User: Which surface of the target, a thioredoxin family protein from a Tissierellia bacterium, does this antibody Fv cover?

Target: MTYYYGNDCGVCAASRPRVQALADEYQVPMVLKFIEDNLAEAAQLLIFTVPAIVLRRGDKELHRQVRLIDFHQLELVLAKETA

Starting Fv: VH: EVKLEESGGGLVQPGGSMKLSCAASGFKYPPHHMDWVRQSPEKGLEWVAEILLYSGKIAIHYAESVKGRFTVSRDDSKSSVYLQMNSLRAEDTGIYYCSGSWLTYWGQGTLVTVSA VL: QVVLTQSPGIMSASPGEKVTITCSASSSVGNMYWFQQKPGTSPKLWIYSTSKLVSGVPARFRGSGSGTSYSLTISRMEAEDAATYYCQQSKYLPWTFGGGTKLEIK

The two are predicted to dock like this:
Amino acid sequence: MTYYYGNDCGVCAASRPRVQALADEYQVPMVLKFIEDNLAEAAQLLIFTVPAIVLRRGDKELHRQVRLIDFHQLELVLAKETA
Amino acid sequence: EVKLEESGGGLVQPGGSMKLSCAASGFKYPPHHMDWVRQSPEKGLEWVAEILLYSGKIAIHYAESVKGRFTVSRDDSKSSVYLQMNSLRAEDTGIYYCSGSWLTYWGQGTLVTVSA
Amino acid sequence: QVVLTQSPGIMSASPGEKVTITCSASSSVGNMYWFQQKPGTSPKLWIYSTSKLVSGVPARFRGSGSGTSYSLTISRMEAEDAATYYCQQSKYLPWTFGGGTKLEIK
Repeated sequence: MTYYYGNDCGVCAASRPRVQALADEYQVPMVLKFIEDNLAEAAQLLIFTVPAIVLRRGDKELHRQVRLIDFHQLELVLAKETA
Repeated sequence: EVKLEESGGGLVQPGGSMKLSCAASGFKYPPHHMDWVRQSPEKGLEWVAEILLYSGKIAIHYAESVKGRFTVSRDDSKSSVYLQMNSLRAEDTGIYYCSGSWLTYWGQGTLVTVSA
Repeated sequence: QVVLTQSPGIMSASPGEKVTITCSASSSVGNMYWFQQKPGTSPKLWIYSTSKLVSGVPARFRGSGSGTSYSLTISRMEAEDAATYYCQQSKYLPWTFGGGTKLEIK
């Protein structure tokens, strides 16, 4: 799971520990990426706002959320994909 | 099946202390996020605290009305979360629930009555 | 903190009537969550992410809204829908709940 964040993002700071807790709980690796250091990748993935999460298995995208993280939905997806 | 079970409620005098327990079972993985929520006729549902485990660290946040008086802890070897309540007031009276998976699973609740 | 104001506080509906319960937030919250509670039981998550029904929730329930204005709608009231409904936001700590709407069957 990749977590994209940016400068002066209060929602990113508040959401990050909670996203990390879910990733840890379901034993899914989490990678943090600063959006300004990853602009080409973000453009190709059509990530225009932060915070953003992208869940993949290999190169296949399984799920994403942008701007506001719904932790209930994220847990349902993680439970399904780690079953 | 997922189960949450609160215990430790009862009658206590103002200024007293009480410790609530929440036993979790049936989760595929130990929950890394748990909440305490209370309910009273006067205030309805009121979030009390959360405990969060991430990157081997513990973060705890409290509602302002209980900050400095209540302490949340967890014991993963017993699959349990605790709420230590000190300096209890009449307005702390209510049914106390533990909740897991971002308010998805709720226990049955335990009644705490603070009365002289 | 974000105050959630539900309206009405209490209402009654006959079987088959359309019911609408509203939840107004003091600040933009982006998503709303809804809980159903019957007497003697704990709250149950009913609607998440504003409009998504929890598995097992009847299709007559609908959630909608954005920003500061959200609603729960029952297209056709049934006796089993009599309960108290709470809205809840998780954008800003502290997490907050609405005051509840007690829905009764006539």

Advisor: It covers two mostly helical stretches, Pro17 to Gln27 and Leu68 to Leu76, plus the C-terminal end. Numbering is sequential along each chain, and binder residues carry VH or VL. All structures and outcomes here are computed, not measured in an assay.

User: VH Tyr29 lies against target Glu25, Tyr26 and Gln27, VH Pro30 grazes Glu25, and VH Leu52 rests on Pro17, Arg18 and Ala21. How does VH Tyr29→Asn + VH Pro30→Val + VH Leu52→Tyr affect binding?

Advisor: Predicted binding decreases. VH Asn29 and Val30 only graze Glu25, VH Tyr52 misses Ala21, and VH Lys28 loses its hydrogen bond to Thr82's backbone. Poorer packing probably explains it, though no single swap is isolated.

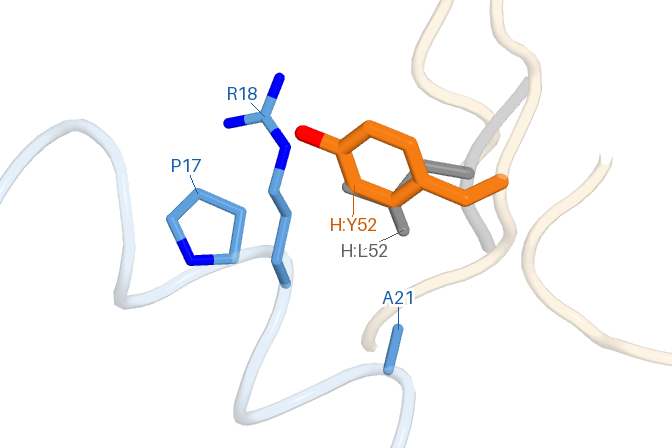
VH Leu52→Tyr near target Pro17, Arg18 and Ala21, with the old side chain gray, the new one orange and the target blue. Only one of the repeated predictions is pictured each time, with dashes for its possible hydrogen bonds; only those that persist from model to model count as bonds in the text.

User: VH His32 touches target Ala21, Asp24 and Glu25, with a backbone hydrogen bond to Glu25. Does binding go down after VH His32→Tyr?

Advisor: Yes, predicted binding falls sharply, and the complex cannot be modelled reliably. The larger rigid ring may not fit against this helix.

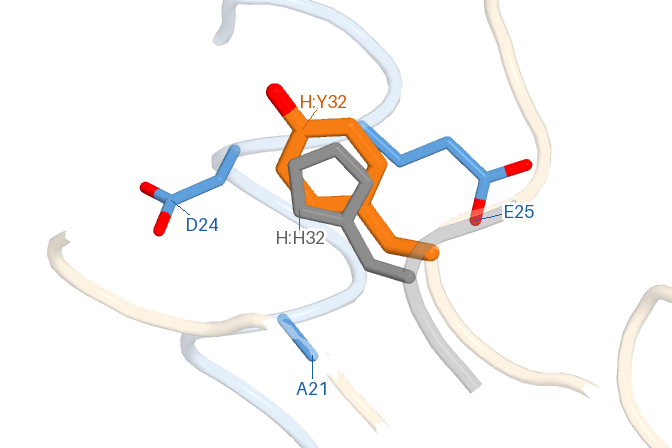
VH His32→Tyr near target Ala21, Asp24 and Glu25.

User: VL Lys91 rests on target Leu68. Does VL Lys91→Met raise, lower or preserve binding?

Advisor: It raises predicted binding, and this design becomes the reference. Methionine keeps Leu68 and reaches Val11; an uncharged chain likely suits these hydrophobic neighbours.

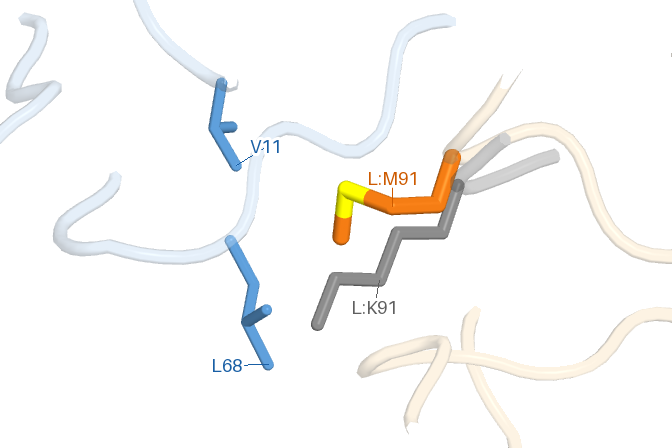
VL Lys91→Met near target Val11 and Leu68.

User: VH His32 still contacts target Ala21, Asp24 and Glu25, VH Leu53 brushes Ala21, and VL Asn31 brushes Leu68 and Asp70. Is binding preserved with VH His32→Ser + VH Leu53→Lys + VL Asn31→Ile?

Advisor: Preserved and improved, by prediction, so all three enter the reference. VH Ser32 adds a side-chain hydrogen bond to Glu25, VL Ile31 settles against Leu68 and Asp70, and VH Lys53 stays peripheral. VL Ser49 gains a bond to Gln73, while VL Met91 leaves Val11. The new bonds and packing plausibly help, but credit cannot be divided.

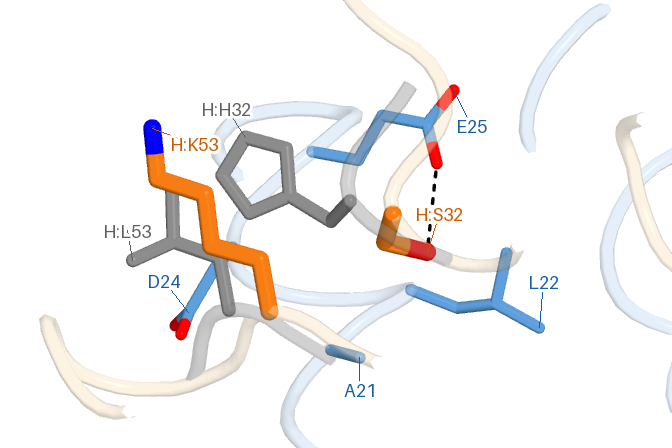
VH His32→Ser + VH Leu53→Lys near target Ala21, Asp24 and Glu25.

User: VH Tyr29 now touches target Glu25 and Gln27, VH Tyr54 covers Pro17, Gln20 and Ala21, and VL Ser49 hydrogen-bonds to Asp70 and Gln73. Is VH Tyr29→Gln + VH Tyr54→Gln + VL Ser49→Gln an upgrade?

Advisor: No, a large predicted downgrade. VH Gln29 merely skims Glu25, VH Gln54 misses Gln20, and VL Gln49 keeps the Gln73 bond but bonds to Asp70 only through backbone. Losing the broad aromatic faces may be the main cost.

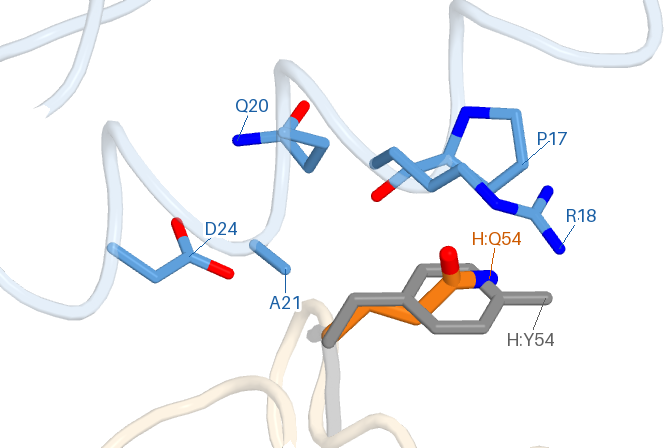
VH Tyr54→Gln near target Pro17, Gln20 and Ala21.

User: VH Pro30 only grazes target Glu25. What is the impact of VH Pro30→Phe?

Advisor: Predicted binding increases, making this the reference. Phenylalanine also just grazes Glu25, so the contacts don't explain the gain.

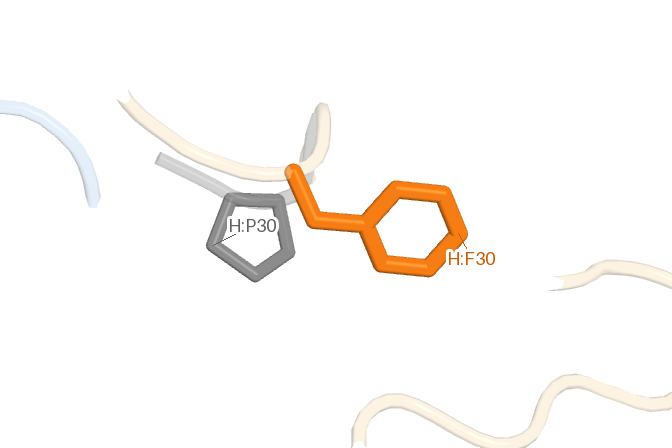
VH Pro30→Phe, with no target residue near enough to draw.

User: VH Ser32 touches target Ala21 and hydrogen-bonds to Glu25, while VL Ser49 bonds to Asp70 and Gln73. Does binding drop after VH Ser32→Arg + VL Ser49→Ala?

Advisor: No, predicted binding stays about level, and the reference stands. Arginine forms a salt bridge with Asp24, but both serines' side-chain bonds disappear, as does VH Ser101's bond to Glu75. Gains and losses may cancel. Arginine's flexibility might let it fit where tyrosine apparently cannot.

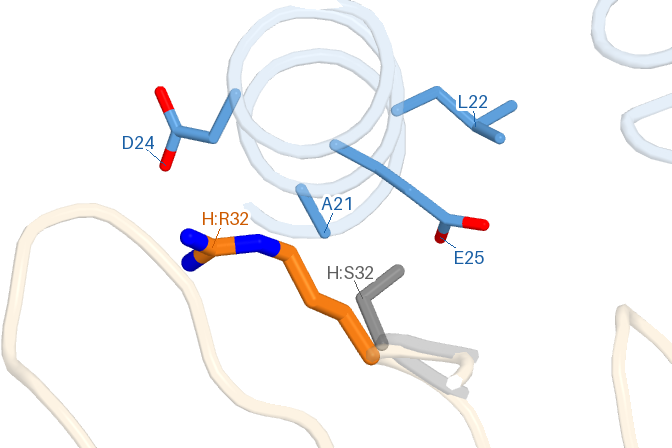
VH Ser32→Arg near target Ala21, Asp24 and Glu25.

User: VH Glu50 forms a salt bridge with target Arg18, and VL Met91 now lightly touches Leu68 and Ile69. Does VH Glu50→Asp + VL Met91→Tyr raise, lower or preserve binding?

Advisor: It lowers predicted binding. VL Tyr91 lies against Val11 and Leu68, but VH Asp50 has no lasting target contact. Aspartate keeps the charge yet is probably too short to reach Arg18.

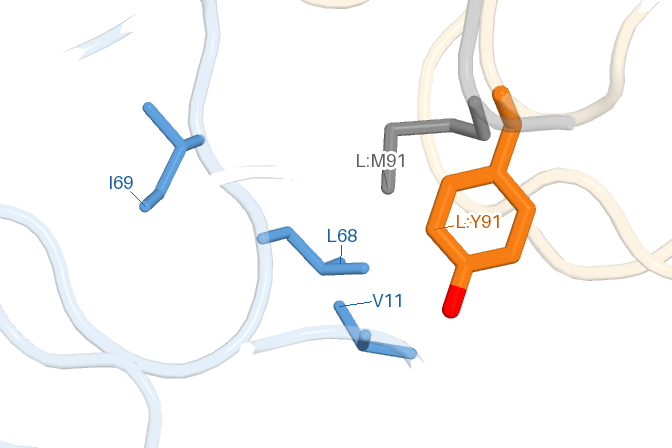
VL Met91→Tyr near target Val11, Leu68 and Ile69.

User: VH Ser101 hydrogen-bonds to target Glu75, and VL Tyr33 both bonds to and rests on Asp70. Is binding preserved with VH Ser101→Gly + VL Tyr33→Gln?

Advisor: No, predicted binding is greatly reduced. Both new residues only skim the target, and VH Ser32 loses its side-chain bond to Glu25. The missing hydroxyls, which donate hydrogen bonds to acidic residues, are a likely cause.

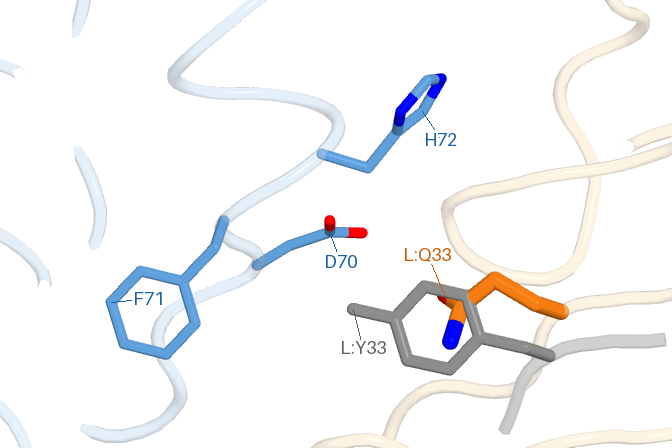
VL Tyr33→Gln near target Asp70, Phe71 and His72.

User: VH Ser55 makes a backbone hydrogen bond to target Asp24. Is VH Ser55→Asp an upgrade?

Advisor: No, more of a predicted sidegrade, so it is not kept. The bond persists, presumably because it uses backbone. VH Ser32 rests on Glu25 and VH Trp102 gains packing and a hydrogen bond with Glu75, without evident benefit.

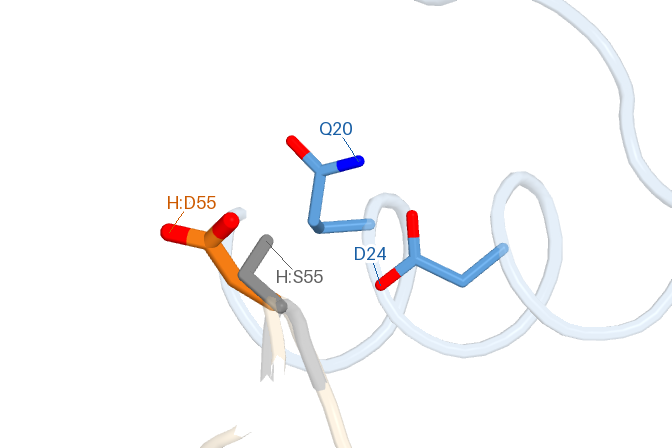
VH Ser55→Asp near target Gln20 and Asp24.

User: VH Tyr54 covers target Pro17, Gln20 and Ala21, and VL Ile31 sits against Leu68 and Asp70. How does VH Tyr54→Arg + VL Ile31→Trp affect binding?

Advisor: Predicted binding decreases steeply, with no trustworthy model of the complex. A positive charge near target Arg18 or an oversized ring beside Leu68 could be responsible.

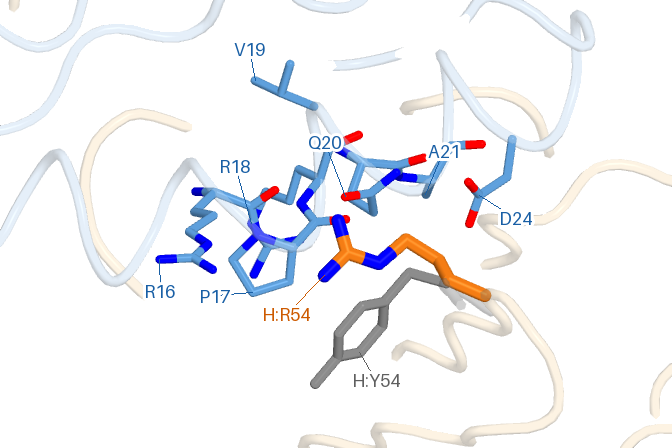
VH Tyr54→Arg, overlaid on the earlier design's pose, near target Pro17, Arg18, Gln20 and Ala21.

User: VH Leu52 rests on target Pro17, Arg18 and Ala21, VH Ser101 bonds to Glu75, and VL Ile31 touches Leu68 and Asp70. Does binding go down after VH Leu52→Ile + VH Ser101→Gly + VL Ile31→Glu?

Advisor: Yes, predicted binding drops heavily, and the binder's placement is uncertain. Glutamate may repel Asp70, isoleucine branches differently from leucine, and glycine lacks the hydroxyl; any could contribute.

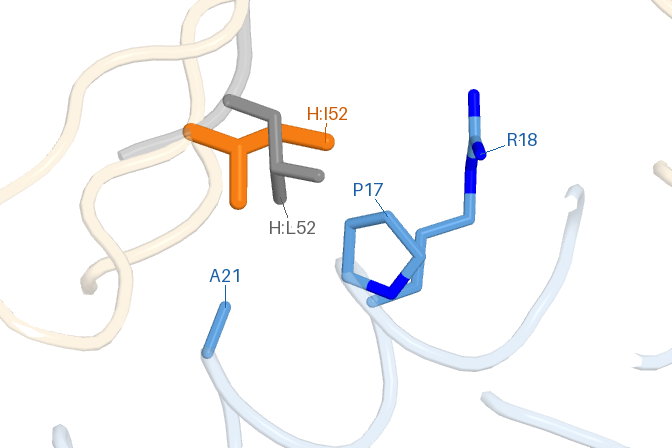
VH Leu52→Ile near target Pro17, Arg18 and Ala21.

User: VH Ser101 bonds to target Glu75, and framework residue VL Tyr48 lies across His72, Gln73 and Leu76. Does VH Ser101→Gly + VL Tyr48→Phe raise, lower or preserve binding?

Advisor: It lowers predicted binding. Phenylalanine keeps the same neighbours, whereas glycine only brushes His72 and Glu75. That suggests the glycine is costly, perhaps by loosening its loop, although it never appears alone.

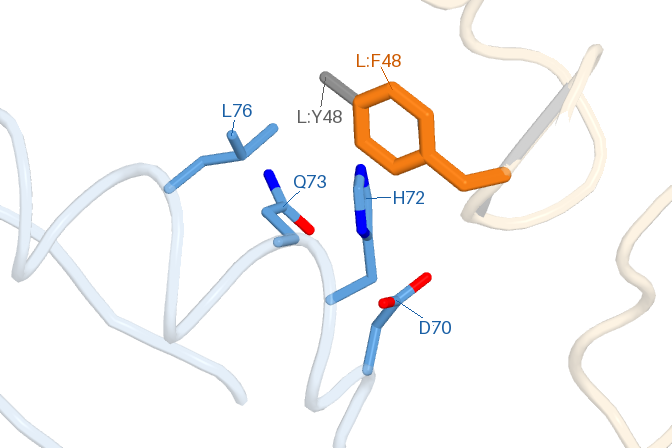
VL Tyr48→Phe near target His72, Gln73 and Leu76.

User: VH His33 lightly touches target Arg18. Is binding preserved with VH His33→Glu?

Advisor: No, predicted binding is reduced. Despite its complementary charge, glutamate makes no stable target contact. It may sit unfavorably near VH Glu50, but the contacts leave the cause open.

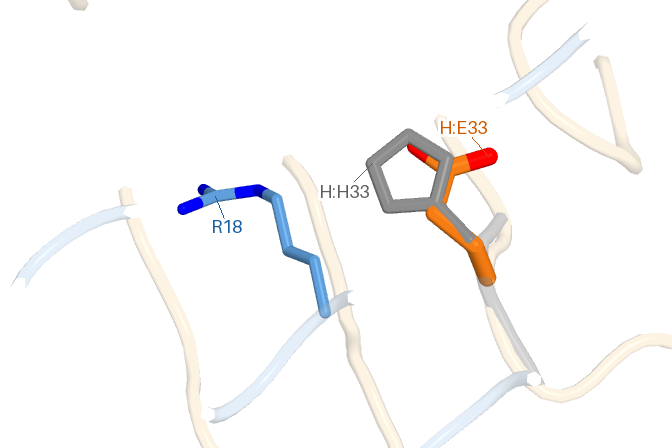
VH His33→Glu near target Arg18.

User: VH Ser55 has its backbone bond to target Asp24, and VL Trp95 rests on Arg18. Is VH Ser55→Asp + VL Trp95→Ile an upgrade?

Advisor: Yes, a predicted upgrade, and both enter the reference. The Asp24 bond remains, VL Ile95 has no persistent target contact, and VH Trp102 again engages Glu75. Since VH Ser55→Asp alone is neutral and brings that same Glu75 contact, the isoleucine probably makes the difference, at least in this pairing. The contacts don't show why.

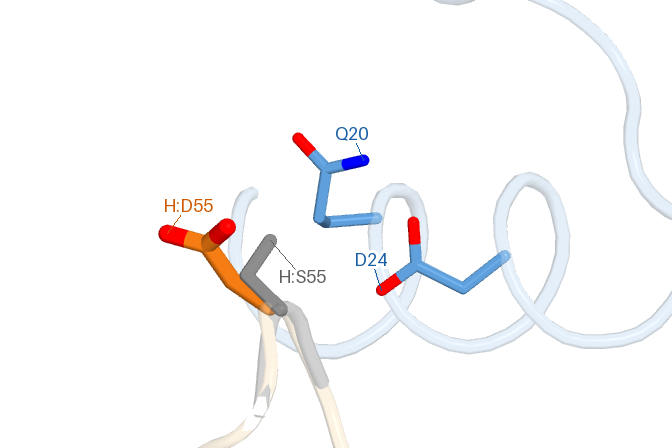
VH Ser55→Asp near target Gln20 and Asp24.

User: Which design is best overall?

Advisor: This last one, with a confidently modelled interface and far better predicted binding than the start. It carries VH Pro30→Phe + VH His32→Ser + VH Leu53→Lys + VH Ser55→Asp + VL Asn31→Ile + VL Lys91→Met + VL Trp95→Ile.

Final Fv: VH: EVKLEESGGGLVQPGGSMKLSCAASGFKYFPSHMDWVRQSPEKGLEWVAEILKYDGKIAIHYAESVKGRFTVSRDDSKSSVYLQMNSLRAEDTGIYYCSGSWLTYWGQGTLVTVSA VL: QVVLTQSPGIMSASPGEKVTITCSASSSVGIMYWFQQKPGTSPKLWIYSTSKLVSGVPARFRGSGSGTSYSLTISRMEAEDAATYYCQQSMYLPITFGGGTKLEIK

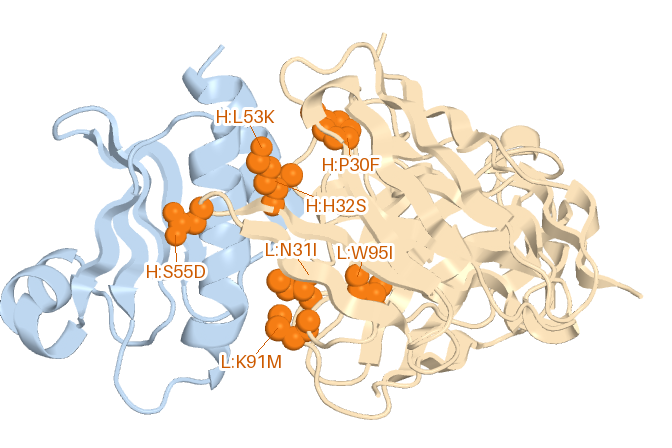
The final complex, with the target pale blue, the binder pale orange and side chains differing from the start as orange spheres.

User: What does this target want from a binder?

Advisor: Along the first stretch, the predictions favor VH Tyr29 against Glu25 and Tyr26, VH Leu52 and Tyr54 over Pro17 and Ala21, a small hydrogen-bond donor at VH 32 for Glu25, and a full-length glutamate at VH 50 for Arg18. Along the second, they favor hydroxyls at VL 33 and 49 for Asp70, and medium-sized hydrophobic chains at VL 31 and 91 beside Leu68. VH Trp102 spans both stretches, while VH Thr104 and VL Tyr48 flank His72; the tryptophan and threonine are never varied. VH Phe30 and VL Ile95 are favored with little direct contact.

The predictions argue against tyrosine at VH 32 and glutamate at VH 33. Less certainly, because the swaps come in groups, they discourage trading interface tyrosines for polar or charged chains, shortening VH Glu50, glycine at VH 101, and bulky or acidic residues at VL 31.